# Mutational analysis of a nanobody against a Calx-beta domain-containing protein

The target is a Calx-beta domain-containing protein from Hyphomicrobiales.

Target sequence, possibly a single domain: MSRKLSSNLRVRAAVTPQDISAARTSPFLDVSGAGRVLAAVTVATVAATKKVTVQFRQATDAAGTGARNLGSAVEKVAPAGGAALDLIAEVKVEDLDDDCAFVAVVLSSDNGSAVNGSAMLILGDNRFNP

Starting nanobody (both chains numbered sequentially): QVQLQESGGGLVQAGGSLRLSCAASGTLSGFLARGWYRQAPGKEREFVATIFFNGSTNYADSVKGRFTISRDNAKNTVYLQMNSLKPEDTAVYYCAVLLILSRETAESKYYWGQGTQVTVSS

All structures here are computed models, and every binding outcome is a prediction drawn from them, not a measurement.

## Round 1: Y110->W

Y110->W in CDR3 gives a predicted loss, so the starting design remains the baseline. The tyrosine rests against target N8 and hydrogen-bonds to the backbone of target L9. Tryptophan contacts target S6 and L9 without that bond, and the nanobody shifts, bringing its framework Y37 and R45 against target L5. The added bulk apparently fails to compensate for the lost polar contact.

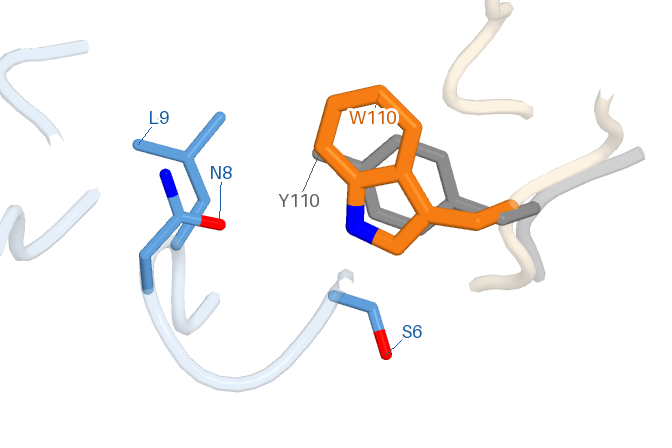
Y110->W beside target S6, N8 and L9, with the old side chain gray, the new one orange and target residues blue. Throughout, dashed lines are the polar contacts of just the one model drawn; the description keeps to bonds found in a majority of the models.

## Round 2: S108->A/Y110->E

The CDR3 pair S108->A/Y110->E leaves predicted affinity essentially unchanged and is not kept. Alanine sits more closely against target V11 than serine does, while glutamate loses the tyrosine's hydrogen bond and only grazes target L5, S7 and L9. The nanobody moves, separating its E44, F47 and F52 from target K4, N129 and L9, respectively. Gains and losses may cancel.

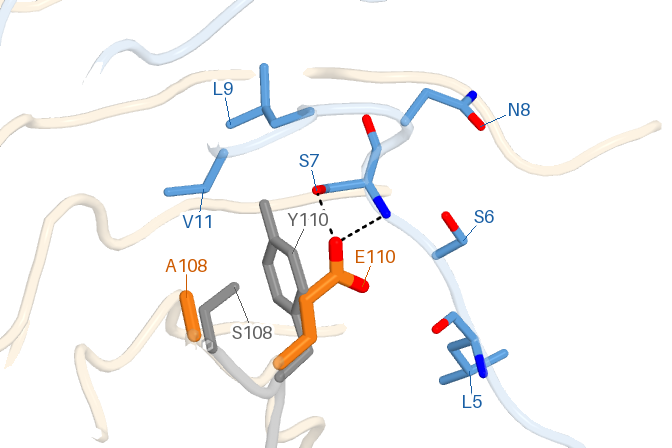
S108->A/Y110->E with target residues L5 to L9 and V11.

## Round 3: N54->D

With N54->D in CDR2, the modelled interface is about as good as before, and the baseline stands. Asparagine touches target I88; aspartate also reaches target D86 and L87 and hydrogen-bonds to the I88 backbone. Binder L32 gains target V11, while binder E44 leaves target K4. The cost of placing a carboxylate beside acidic D86 may offset the new bond.

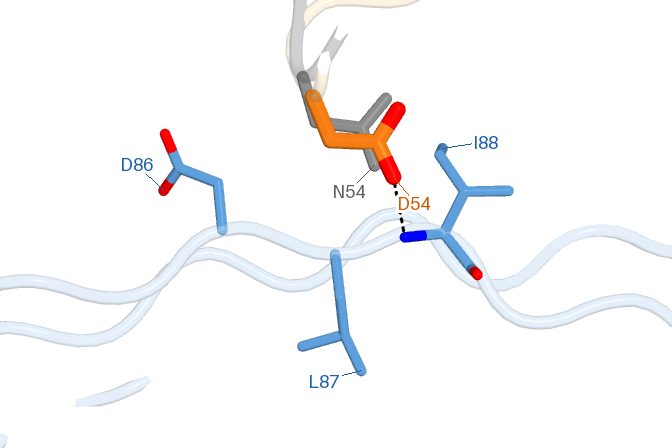
N54->D alongside target D86, L87 and I88.

## Round 4: L32->Y/T50->R

Predicted affinity decreases sharply with L32->Y/T50->R, and the pair is discarded. In the baseline, L32 of CDR1 lies against target I122, and T50 of CDR2 has no consistent partner. The variant cannot be placed reliably, so its contacts are unknown. Either larger, more polar side chain could disrupt this hydrophobic region.

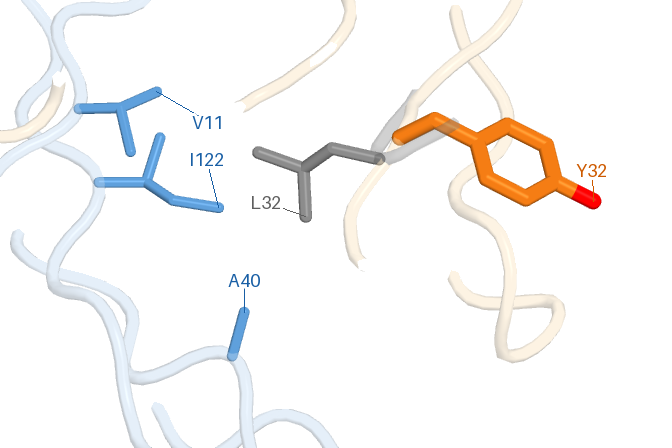
L32->Y superimposed on the baseline pose, near target V11, A40 and I122.

## Round 5: F52->M/S56->G

The CDR2 variant F52->M/S56->G is predicted to bind more weakly and is dropped. The phenylalanine ring spans target L9, L38, I88 and P130, of which methionine retains only I88. Glycine gives up serine's marginal contact with I88, and binder F47 loses target N129. Reduced hydrophobic coverage is a plausible cause, although glycine's flexibility may contribute.

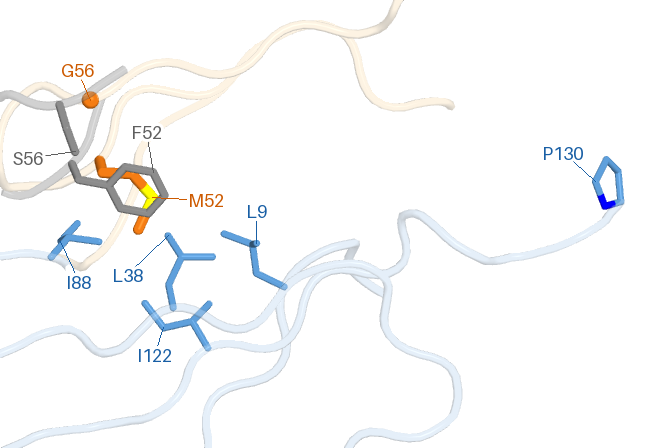
F52->M/S56->G among target L9, L38, I88, I122 and P130.

## Round 6: L32->W/L98->V

L32->W/L98->V produces a large predicted loss and is rejected. The original leucines, in CDR1 and CDR3, meet target I122 and L9, respectively, and no dependable arrangement emerges for the variant. Tryptophan may be too bulky, or valine too short to reach its partner; the two effects cannot be separated.

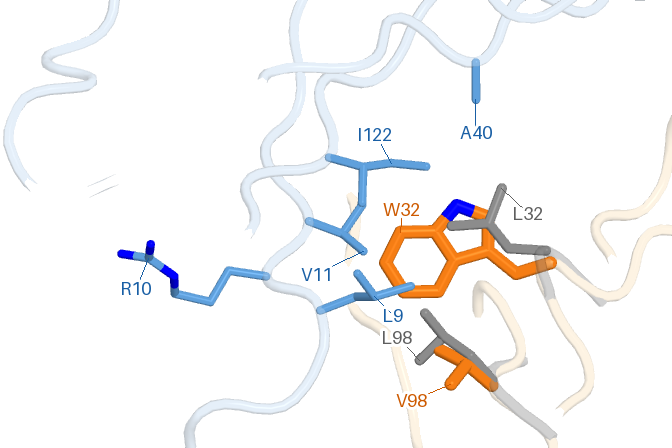
L32->W/L98->V overlaid on the baseline pose, with target L9, V11, A40 and I122.

## Round 7: F53->E

The modelled interface deteriorates severely with F53->E in CDR2, so phenylalanine stays. Its ring covers target strand residues A40, D86 and I88, whereas the variant has no well-defined binding mode. Glutamate probably fails both by removing nonpolar surface and by bringing negative charge toward D86.

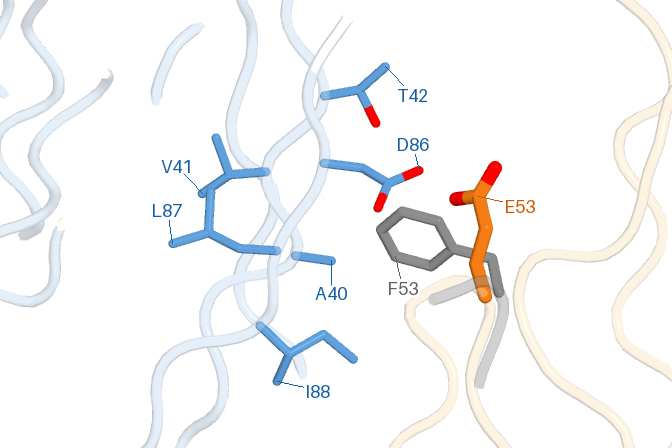
F53->E placed on the baseline pose, near target A40, T42, D86 and I88.

## Round 8: F53->Q/A106->D

F53->Q/A106->D is predicted to bind far more weakly and is set aside. It removes the same CDR2 ring and replaces a CDR3 alanine that nestles against target V11, R12 and A13. The variant's position on the target is uncertain. Losing the ring could suffice, but a charged group may also fit poorly where alanine's methyl sits.

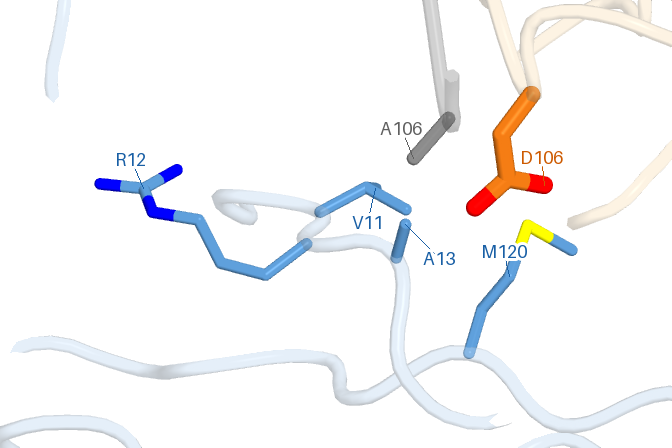
A106->D mapped onto the baseline pose, with target V11, R12, A13 and M120.

## Round 9: L32->I/N54->K

A large predicted loss follows L32->I/N54->K, leaving the baseline unchanged. Binder L32 and N54 originally contact target I122 and I88, respectively, and the variant yields no trustworthy complex for comparison. Isoleucine's branching near the backbone or lysine's length could disturb the fit, but neither is tested alone.

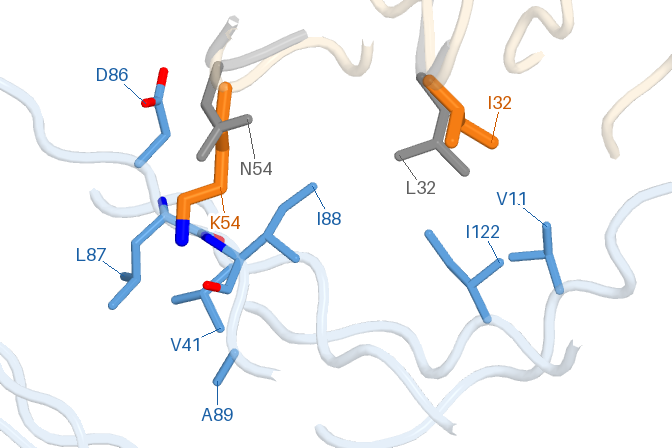
L32->I/N54->K superimposed on the baseline pose, with target V11, D86, I88 and I122.

## Round 10: N54->D/N58->Y

Predicted affinity increases with N54->D/N58->Y in CDR2, and this variant becomes the baseline. D54 again bonds to the backbone of target I88. Where N58 touches target P130, tyrosine reaches target L5, L38 and E90 and hydrogen-bonds to E90. Binder F53 and I100 gain target T42 and V11, respectively, while framework contacts with target K4 and N129 disappear.

Because N54->D alone is neutral, the gain likely comes from Y58, perhaps in cooperation with D54. A ring tipped with a hydroxyl suits a surface that combines leucines with a carboxylate.

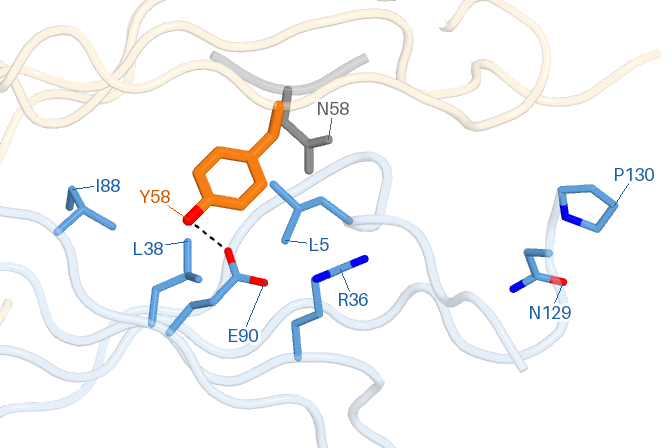
N58->Y with target L5, R36, L38, E90 and P130.

## Round 11: Y58->K/A106->E

Y58->K/A106->E causes a steep decrease in predicted affinity and is not retained. Lysine removes the ring and hydroxyl that engage target L5, L38 and E90. Glutamate puts a long, charged side chain where alanine fits against target V11, R12, A13 and M120. With no reliable model of the complex, either mutation could be responsible.

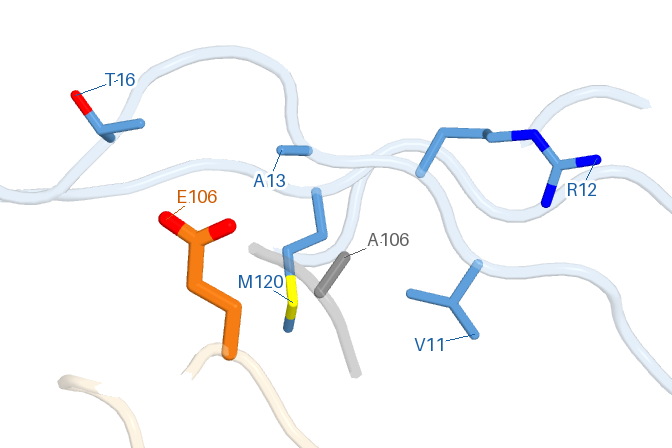
A106->E overlaid on the baseline pose, near target V11, R12, A13 and M120.

## Round 12: S102->N/E104->F

The CDR3 variant S102->N/E104->F is predicted to bind more tightly, and both mutations enter the baseline. Binder position 102 makes no stable contact before or after. Position 104 keeps its contact with target P17, and binder L32 picks up target V11. An aromatic ring generally complements proline better than a carboxylate does, but the contacts change little and do not establish which mutation matters.

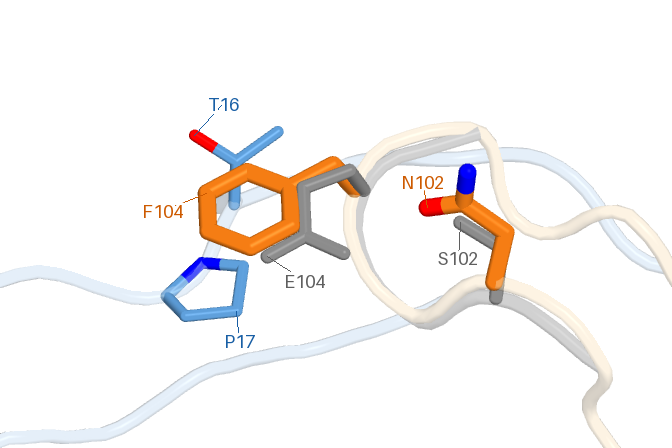
S102->N/E104->F with target T16 and P17.

## Round 13: A106->P

With A106->P in CDR3, the modelled interface deteriorates greatly, and alanine is kept. Proline holds target A13 and M120 but loses V11 and R12. The nanobody repositions: its F47 loses a backbone hydrogen bond to target S7, and both F47 and Y58 leave target F128. Proline's rigid ring and missing amide hydrogen probably prevent a close fit along the target strand.

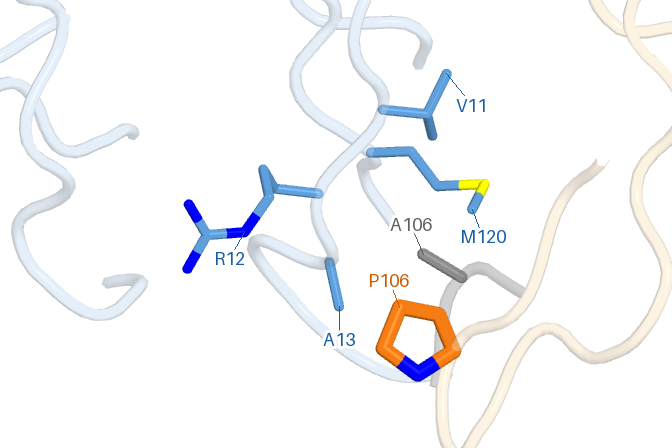
A106->P beside target V11, R12, A13 and M120.

## Round 14: Y59->K/A106->S

Y59->K/A106->S brings a predicted loss and is discarded. Position 59 in CDR2 keeps its main-chain hydrogen bond to the backbone of target N129. Serine preserves alanine's contacts with target V11, R12 and A13 but not M120, and binder L32 loses V11. This suggests that position 106 prefers a nonpolar group, although a cost from lysine cannot be excluded.

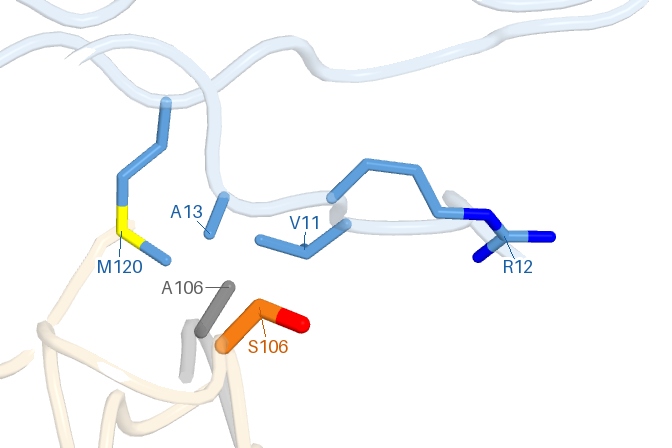
A106->S with target V11, R12, A13 and M120.

## Round 15: R103->H/Y110->W

Predicted affinity decreases with R103->H/Y110->W in CDR3, so the baseline holds. Arginine lightly brushes target P17 and T42, and histidine is similarly loose near target P17, S118 and M120. Tryptophan touches target L9 but forfeits the backbone hydrogen bond and the N8 contact. Binder R45 gains target L5, while binder F47, F52 and Y58 lose interactions with target S7, L9 and E90, respectively. Round 1 points to tryptophan as a likely contributor.

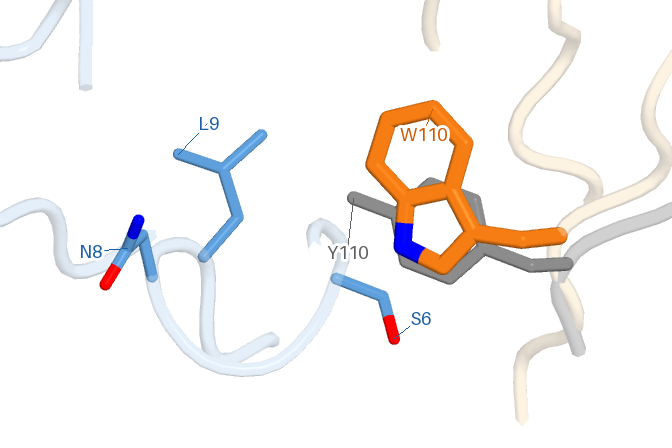
Y110->W near target S6, N8 and L9.

## Round 16: Y110->E

The modelled interface improves with Y110->E, which joins the baseline. Glutamate trades tyrosine's contacts with target N8 and L9 for hydrogen bonds to the backbone and side chain of target S7, both suitable donors for a carboxylate. Binder R45 bonds to the target S6 backbone, and binder F47 exchanges its S7 bond for contact with target N129 and P130. Binder F52 and Y58 release target L9 and F128, respectively.

The same glutamate forms no such bonds in round 2. Its benefit therefore seems to depend on context, either the mutations adopted since or the retention of binder S108.

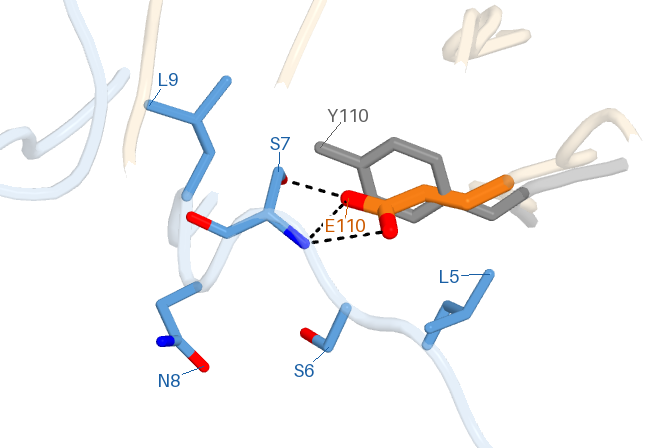
Y110->E with target L5, S6, S7, N8 and L9.

## Final design and target preferences

The best design carries N54->D/N58->Y/S102->N/E104->F/Y110->E and is predicted to bind far more tightly than the starting nanobody.

Final sequence: QVQLQESGGGLVQAGGSLRLSCAASGTLSGFLARGWYRQAPGKEREFVATIFFDGSTYYADSVKGRFTISRDNAKNTVYLQMNSLKPEDTAVYYCAVLLILNRFTAESKEYWGQGTQVTVSS

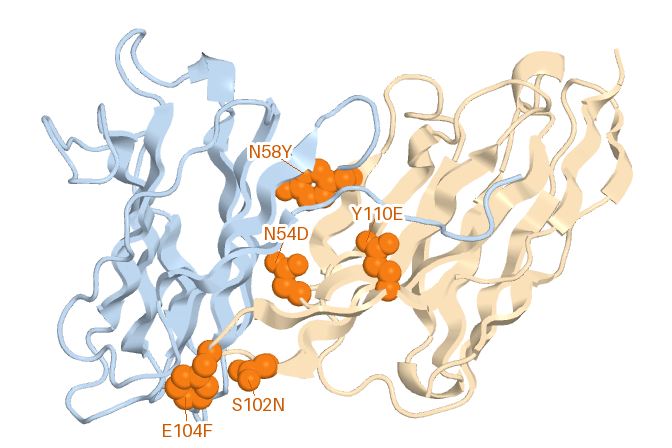
The final complex, with the target pale blue, the nanobody pale orange and mutated side chains as orange spheres.

The predictions favor an aromatic CDR2 across the target's strands. Binder F52 covers target L38, I88, I122 and P130, F53 lies over target A40, V41, D86 and I88, and Y58 combines packing with a hydrogen bond to target E90. Binder D54 bonds to the target I88 backbone but offers no predicted gain alone.

Nearby, the models favor keeping aliphatic residues: binder L32 against target V11 and I122, and the small A106 against target V11 to A13 and M120. At the target's loops, they favor a hydrogen-bonding residue at binder position 110, in this background a glutamate directed at target S7. Binder F104 rests on target T16 and P17, although its benefit is seen only together with N102.

The clearest changes to avoid in the binder are glutamate at 53, proline at 106 and tryptophan at 110. Replacing L32, F52 or Y58, or making position 106 polar, also accompanies predicted losses, though that evidence comes only from paired mutations.